Side-chain edits to a minibinder against a cyanobacterial glyoxalase-family protein

A tryptophan sits on a helix of this target, among valine, tyrosine and leucine side chains and next to a strand available for pairing. The target is a glyoxalase/fosfomycin resistance/dioxygenase domain-containing protein from Cyanophyceae, and the binder was an 82-residue minibinder. All structures and binding outcomes here came from computational prediction, and none was measured.

Target sequence: MKVFRVTHSKSPPPIDQQITFLYTNDLATSTEFYEDKLGLKLWLDQGSCRIYTVTGSGYLGLCQRNESATKEDAVRTGIIFTIVTQLVDQWYEYLK

Starting binder: MSESEDRVASLIRKVGGKIYAVFFIRKPGKRNLIHIFVIEDEDDIEIFEEVVKRSLRELGLEKFEEEAEEFAEELREALRAQ

The predicted pose of the binder on its target:
């Protein structure tokens, strides 16, 4: 068995998993779509956030929007890009 | 450097007129997270702060919620400077 590793002088540290966070004004309705229609498996229920497995090392988080938000969801649907890594200190040094 | 130390860190990067908020959470033995978000207004800051705080609570790192609040204030200052 061979272990393959791609290394470059400017390569970022490795990433282990990735989570995409979406937020919604109506978590119950969104849950119905992602769980019942799309069939994603719930991995962690944090109350106002629900995290699903997507595939392998990929996850989706659905979170209830803060009620103080003043913009339309369709215009303002932001995405939080989350990296899970054992090498977080190396990522900090890489980005700073 | 202690491999057992819990800690957080944060960065703001301005690229092409956009503000990128980056928050690092280190919990050895459980999960280490990097949250990245583009900040365009106050609503974005509130959303990001809430997601970061939830991650901290899930990991038993409630003591670092003040750092998330302080970072949110830094983001507000960066937004006002635009």
């Amino acid at each position: 068995m061979k272990v393959f590793r791609v290394t470059h002088s400017k390569s970022p540290p490795p990433i282990d998993q990735q989570i995409t966070f979406l937020y919604t004004n109506d978590l119950a309705t969104s849950t119905e779509f992602y769980e019942d229609k799309l069939g994603l498996k719930l991995w962690l229920d944090q109350g106002s956030c629900r995290i699903y497995t997507v595939t392998g090392s990929g996850y989706l988080g659905l979170c209830q929007r803060n009620e103080s938000a003043t913009k339309e969801d369709a215009v303002r649907t932001g995405i939080i890009f989350t990296i899970v890594t054992q090498l977080v200190d190396q990522w900090y040094e890489y980005l700073k | 450097m202690s491999e057992s130390e819990d800690r957080v860190a944060s960065l703001i990067r301005k690229v092409g007129g956009k503000i990128y908020a980056v928050f690092f959470i280190r919990k050895p033995g459980k999960r280490n997270l990097i949250h990245i978000f583009v900040i365009e207004d106050e609503d974005d800051i509130e959303i990001f702060e809430e997601v970061v705080k939830r991650s901290l609570r899930e990991l038993g790192l409630e003591k670092f919620e003040e750092e998330a609040e302080e970072f949110a204030e830094e983001l507000r200052e960066a937004l006002r400077a635009q």

In the starting model, the binder's third strand paired with the target through backbone hydrogen bonds from Asn32, Ile34 and Ile36 to target Thr85, Ile83 and Phe81. Its first two strands covered the target helix carrying that tryptophan, Trp91, while its own helix lay across target Tyr23 and Ile80. Each trial made one edit to the working design, meaning the best so far, and was compared with it.

The first trial, Leu11→Val, left predicted affinity about the same. On the binder's first strand, leucine had touched target Tyr92, Leu95 and Lys96. The shorter valine kept Tyr92 and Lys96 but no longer reached Leu95, apparently at little cost. The edit was not kept.

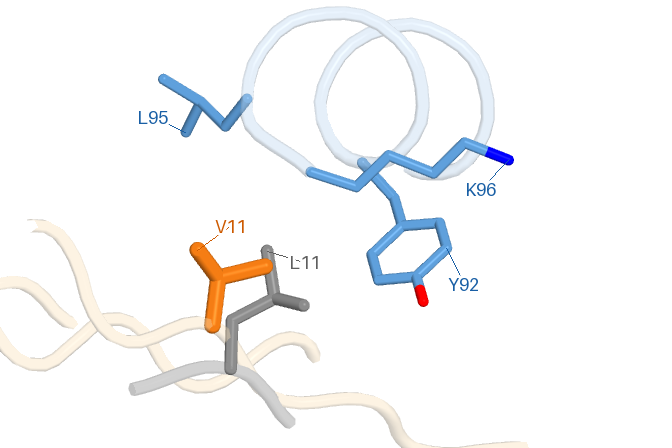
Binder Leu11→Val beside target Tyr92, Leu95 and Lys96, with the old side chain gray, the new one orange and target residues blue. In every panel, a dashed line is a polar contact in that particular model; the discussion ignores those that don't recur across predictions.

With Ile34→Arg, predicted affinity was far lower, and the edit was dropped. Besides pairing with the backbone of target Ile83, the isoleucine had nestled among Ile83, Thr85, Val88 and Trp91. The arginine variant could not be placed reliably, so its contacts are unknown. A long, charged side chain probably could not be accommodated in such a hydrophobic spot.

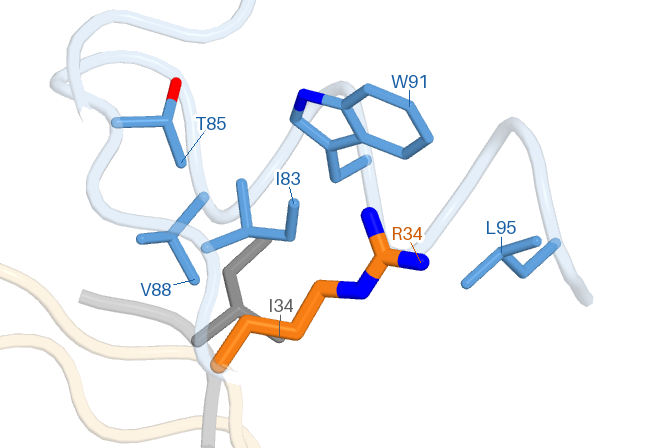
Binder Ile34→Arg with target Ile83, Thr85, Val88, Trp91 and Leu95.

Phe24→Trp, on the second strand, made no real difference to predicted affinity. Either ring lay against target Val88, Trp91, Tyr92 and Leu95. Elsewhere, binder Asp43 gained a salt bridge to target Arg65, while binder Leu11 lost touch with target Tyr92 and Lys96, suggesting that the larger ring fitted at its neighbor's expense. Phenylalanine stayed.

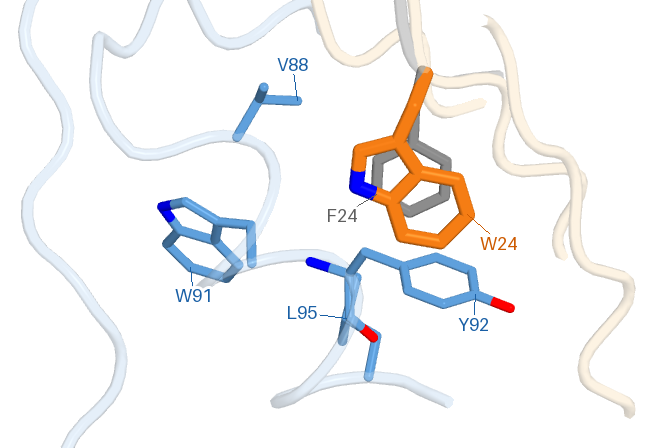
Binder Phe24→Trp with target Val88, Trp91, Tyr92 and Leu95.

Predicted affinity was essentially unchanged by Ile34→Met. Methionine preserved the backbone bond to target Ile83 and the contacts with Ile83 and Trp91, but gave up Thr85 and Val88. Binder Asn32 also lost its side-chain bond to the target Thr85 backbone. Set against arginine, this suggests that hydrophobic character mattered more here than exact shape. The working design kept isoleucine.

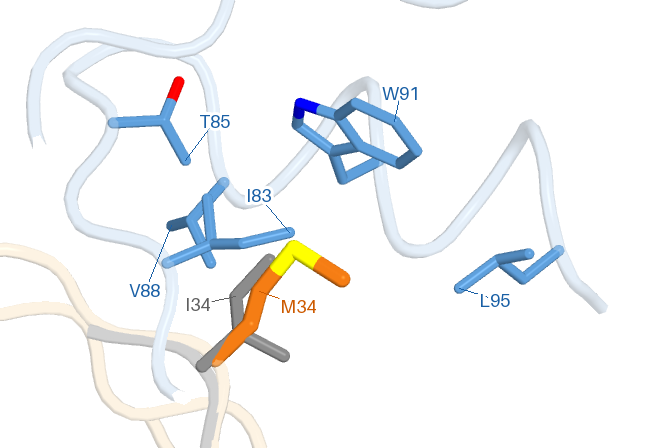
Binder Ile34→Met with target Ile83, Thr85, Val88, Trp91 and Leu95.

Arg26→Thr gave a similar predicted affinity and was not carried forward. The second-strand arginine had leaned on target Val88 and formed a salt bridge with Asp89, whereas threonine hardly reached either. Binder Ile34 lost its Val88 contact too. Exposed salt bridges often contribute little because water competes for both charges, which may explain the tolerance.

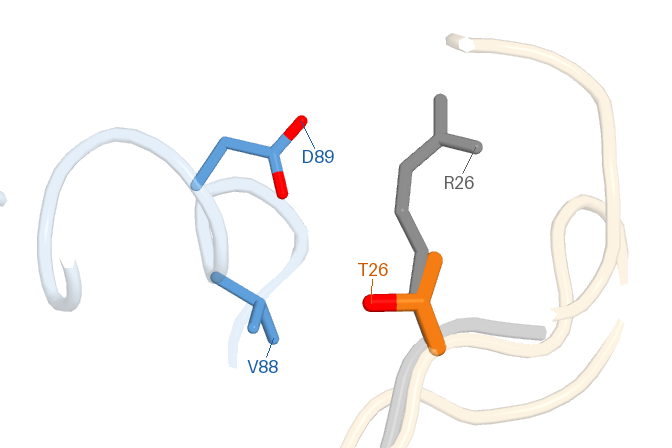
Binder Arg26→Thr with target Val88 and Asp89.

With Leu11→Met, predicted affinity was higher, and this variant became the working design. Methionine met the same target residues as leucine: Tyr92, Leu95 and Lys96. Binder Asp43 gained a salt bridge to target Arg65, and binder Arg13 lost a hydrogen bond to the target Lys96 backbone. These contacts do not clearly explain the gain, though a flexible, unbranched chain may fit the helix surface better than leucine or valine.

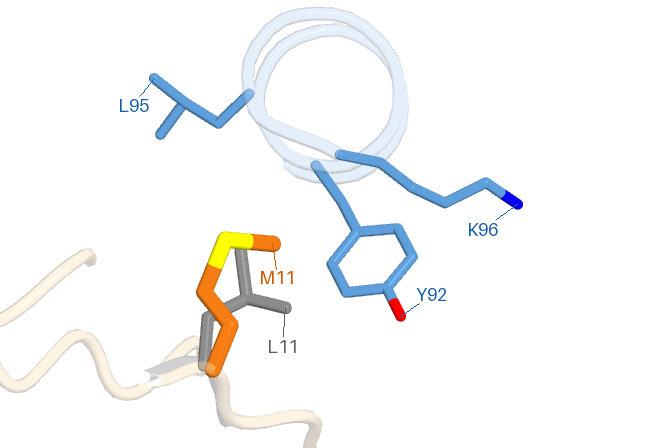
Binder Leu11→Met with target Tyr92, Leu95 and Lys96.

Next came Arg31→Phe, and predicted affinity held level. On the third strand, arginine had only grazed target Trp43, while phenylalanine rested against it. Binder Glu58 gained contact with target Gln46, but binder Arg26 and Ile34 lost target Val88, and the binder's Asn32 side chain lost its bond to target Thr85. Gains and losses may have canceled, and arginine was retained.

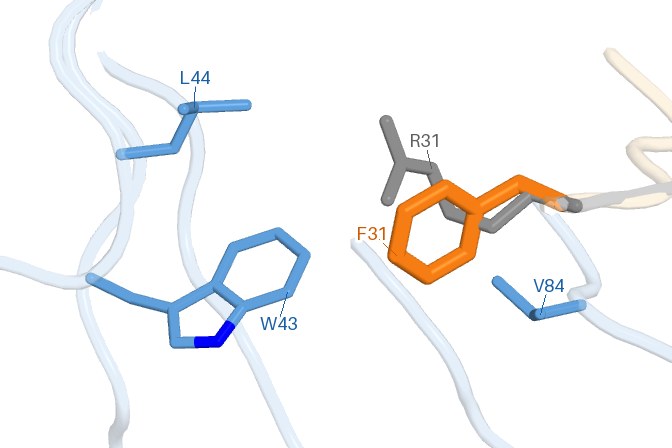
Binder Arg31→Phe with target Trp43, Leu44 and Val84.

Val51→His, in the binder's helix, raised predicted affinity and was carried forward. Valine had reached only target Ile80. Histidine kept that contact, extended to target Phe21 and Tyr23, and hydrogen-bonded to Tyr23, as binder Arg54 now did too. A ring with polar nitrogens plausibly suits this patch because it can both cover aromatic surface and partner a tyrosine hydroxyl.

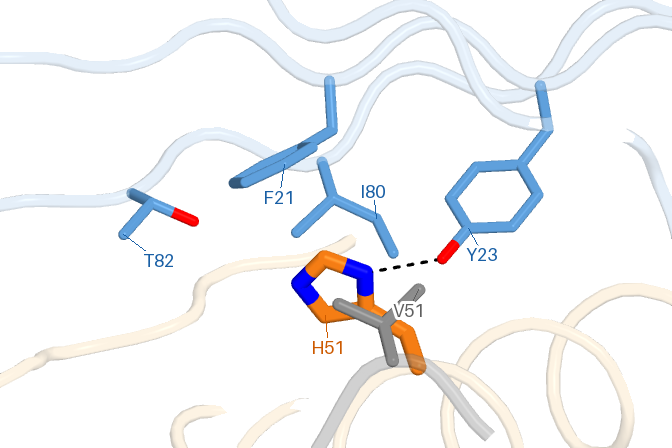
Binder Val51→His with target Phe21, Tyr23, Ile80 and Thr82.

Ile34→Met was then tried on the new working design, with little effect on predicted affinity. As before, methionine held on to target Ile83 and Trp91 but not Thr85 or Val88, and the side-chain bond from binder Asn32 to target Thr85 disappeared. It was tolerated in both backgrounds and adopted in neither.

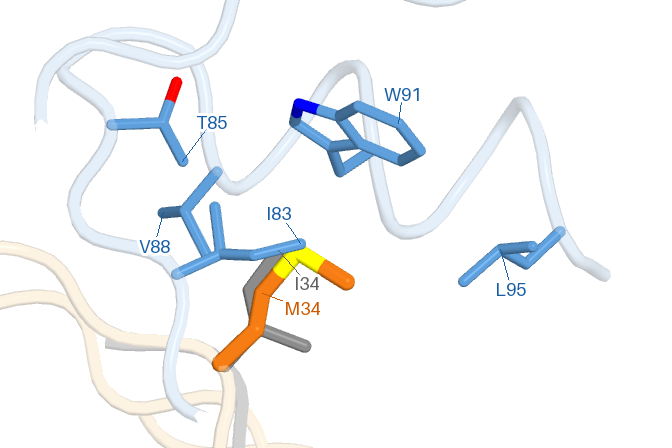
Binder Ile34→Met among target Ile83, Thr85, Val88, Trp91 and Leu95.

After Asn32→Ala, predicted affinity stayed about where it was, so asparagine remained. Alanine could not make the side-chain hydrogen bond to target Thr85, but the backbone pairing and the contact with target Val88 survived, and these seem to be what mattered. Elsewhere, binder Arg31 met target Val84, binder Asp43 and Glu46 bonded to target Ser68, and binder Arg7 lost its salt bridge to target Asp89.

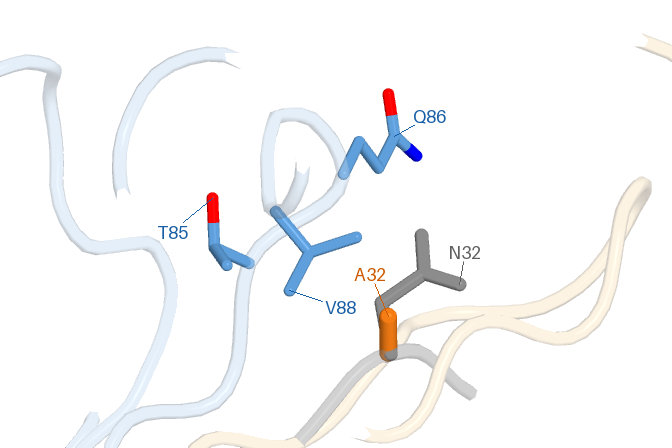
Binder Asn32→Ala with target Thr85, Gln86 and Val88.

Ile47→Phe, in the binder's helix, produced no appreciable shift in predicted affinity. Isoleucine had touched target Tyr23, and the ring added Arg65, Thr77 and Ile80. Binder Glu50 gained a hydrogen bond to target Asn66, while binder Asp41 lost a salt bridge to target Arg76. Touching more of the target did not by itself help, and the edit was set aside.

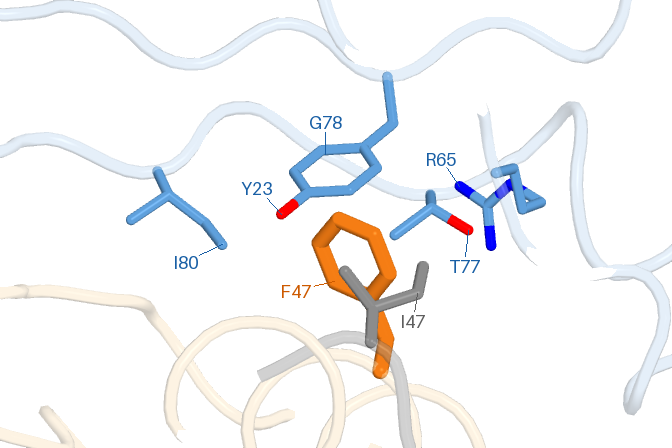
Binder Ile47→Phe with target Tyr23, Arg65, Thr77, Gly78 and Ile80.

For Asn32→Val, predicted affinity was comparable to that of the working design, which stood. Valine, a good strand former, kept the backbone pairing and lay against target Thr85, Gln86 and Val88, though without asparagine's side-chain bond. Binder Arg26 and Ile34 lost target Val88, and binder Glu50 bonded to target Asn66. The packing seems to have been redistributed with no net benefit.

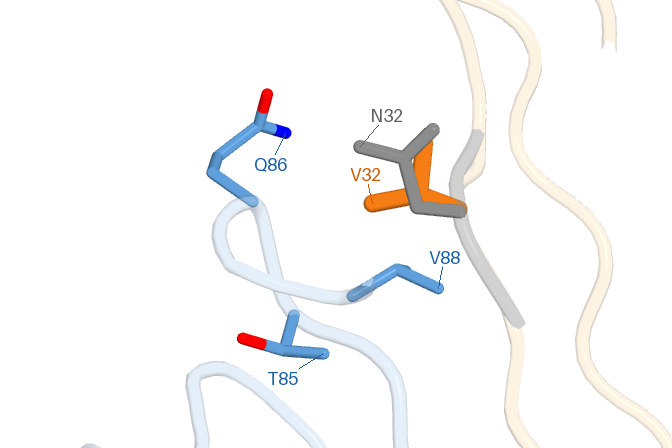
Binder Asn32→Val with target Thr85, Gln86 and Val88.

Ala9→Gly left predicted affinity roughly unchanged. The alanine methyl on the first strand had touched target Tyr92, and glycine made no lasting contact with the target. That small contact was presumably dispensable, perhaps because binder Met11 and Phe24 also covered the tyrosine. Alanine stayed.

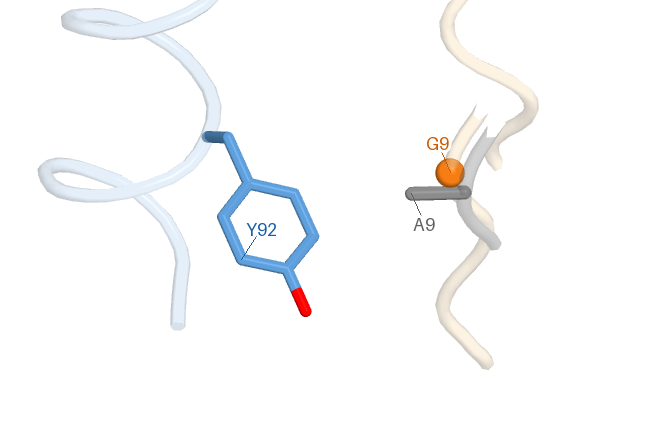
Binder Ala9→Gly with target Tyr92.

Predicted affinity was higher with Phe37→Gln, which joined the working design. On the third strand, phenylalanine had covered target Gly78, Ile79 and Ile80, while glutamine touched only Ile80. The new contacts appeared in the binder's helix, where Glu42 met target Thr70 and Glu46 hydrogen-bonded to target Ser68 and the Ala69 backbone. Removing the bulky ring may have let the helix settle against that target loop, in which case the benefit was indirect.

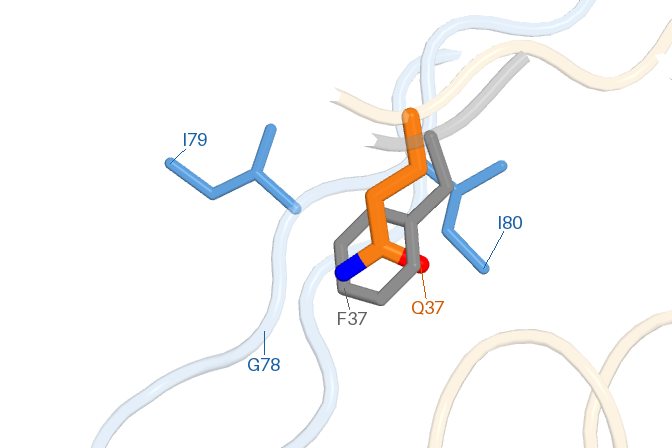
Binder Phe37→Gln with target Gly78, Ile79 and Ile80.

Asp41→Ser, in the loop before the binder's helix, had little effect on predicted affinity and was not retained. Salt bridges to target Lys71 and Arg76 gave way to a hydrogen bond with Arg76. Binder Glu42 also lost target Thr70, and binder Glu46 lost its bond to target Ala69. A small polar residue apparently sufficed, possibly because acidic neighbors still complemented the basic loop.

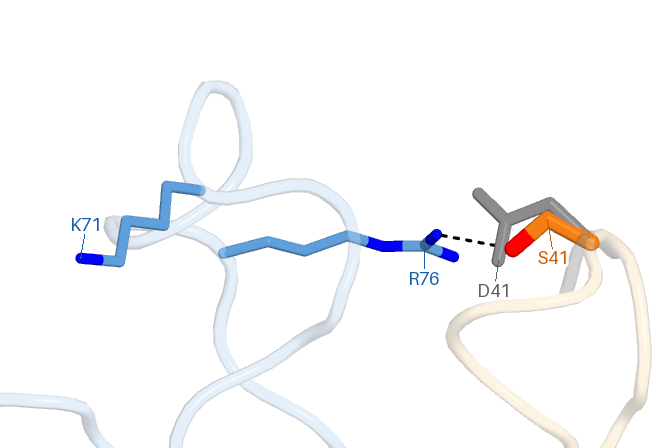
Binder Asp41→Ser with target Lys71 and Arg76.

With Asn32→Ser, predicted affinity was much the same. Serine maintained the backbone pairing with target Thr85 and the Val88 contact, but not the side-chain bond. Binder Arg31 gained target Val84, while binder Arg26 and Ile34 lost Val88. Like alanine and valine, serine pointed to a position that works mainly through its backbone. The working design was left as it was.

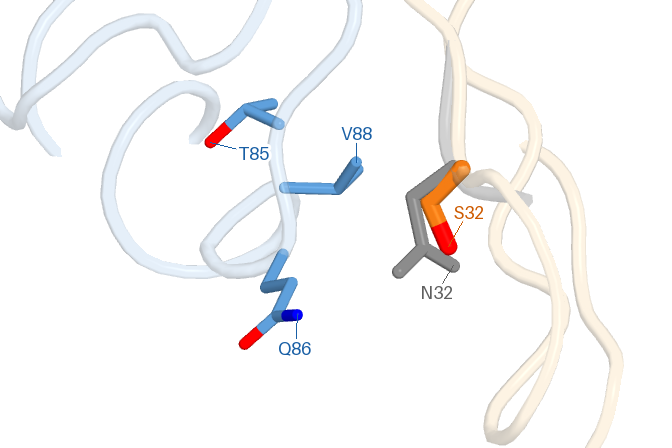
Binder Asn32→Ser with target Thr85, Gln86 and Val88.

Glu50→Asp also kept predicted affinity about level. From the binder's helix, glutamate had touched target Tyr23 and Asn66 and bonded to both the backbone and side chain of Asn66. The shorter aspartate kept only the side-chain bond. Binder Asp43 gained a contact with target Arg65, while binder Glu42, Glu46 and Ile47 lost links to target Thr70, Ala69 and Gly78, respectively. The contacts do not explain why this cost so little. Glutamate stayed.

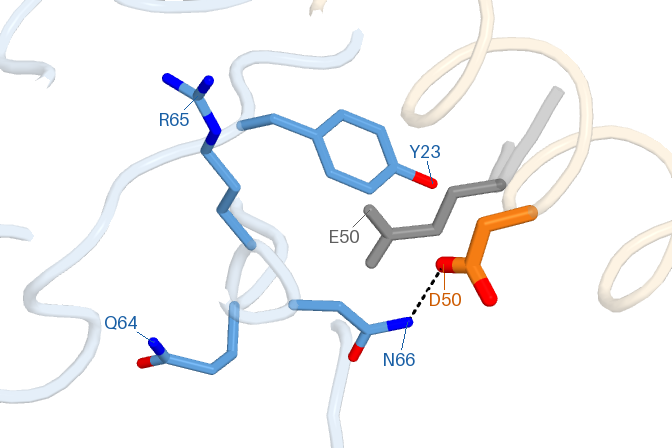
Binder Glu50→Asp with target Tyr23, Gln64, Arg65 and Asn66.

Ile47→Phe, now made alongside binder Gln37, gave lower predicted affinity and was rejected. Isoleucine by this point touched target Tyr23, Arg65 and Gly78, and phenylalanine reached nothing new. Binder Arg54 gained a bond to the target Gln64 backbone, but binder Glu42 lost target Thr70, Asp43 its salt bridge to target Arg65, and Glu46 its bond to target Ser68. Since the same edit had been neutral earlier, the ring probably became a burden only once the helix had engaged the loop more closely.

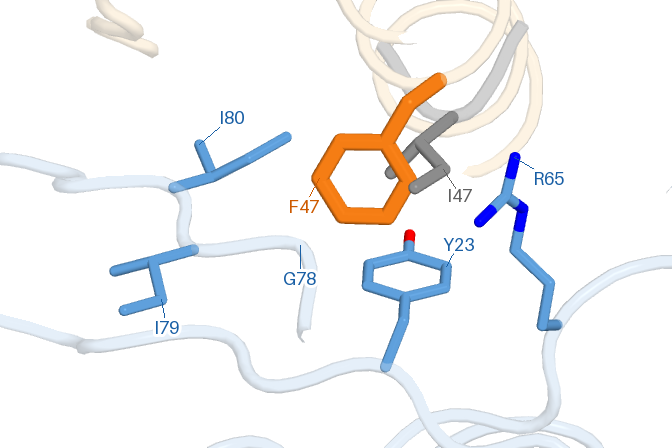
Binder Ile47→Phe with target Tyr23, Arg65, Gly78, Ile79 and Ile80.

The best design overall carried Leu11→Met/Phe37→Gln/Val51→His. Its predicted affinity was far higher than that of the starting binder, and its interface was modelled with confidence.

Final binder: MSESEDRVASMIRKVGGKIYAVFFIRKPGKRNLIHIQVIEDEDDIEIFEEHVKRSLRELGLEKFEEEAEEFAEELREALRAQ

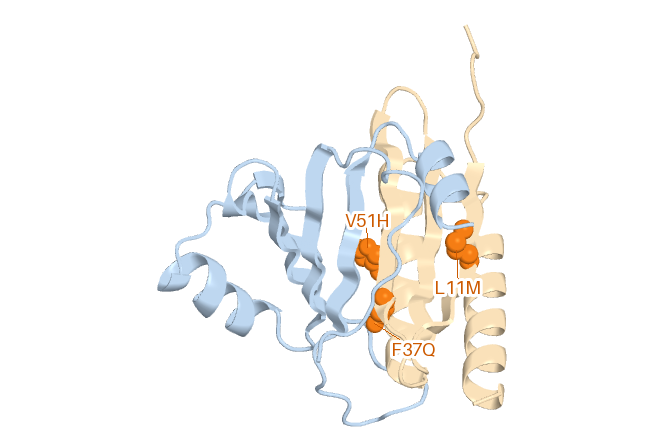
The whole final complex, with the target pale blue, the binder pale orange and the side chains that differ from the start as orange spheres.

The predictions favor a binder that pairs a strand with target Phe81, Ile83 and Thr85 through binder positions 36, 34 and 32. Position 34 needs a hydrophobic side chain facing target Ile83 and Trp91, with isoleucine and methionine both serving, whereas position 32 accepted several small residues. Over the target helix, they favor methionine at binder position 11, next to an aromatic residue at 24, where tryptophan offered nothing over phenylalanine.

Along the binder's helix, the predictions favor histidine at 51 against target Phe21, Tyr23 and Ile80, and isoleucine at 47, together with glutamine at 37 on the third strand. Acidic binder residues from 41 to 50 met the target loop bearing Arg65, Lys71 and Arg76, although the charge at 41 was dispensable. The things to avoid are arginine, and probably any buried charge, at 34, and phenylalanine at 37 or, once glutamine is there, at 47, where extra bulk appears to loosen the helix's modelled hold on that loop.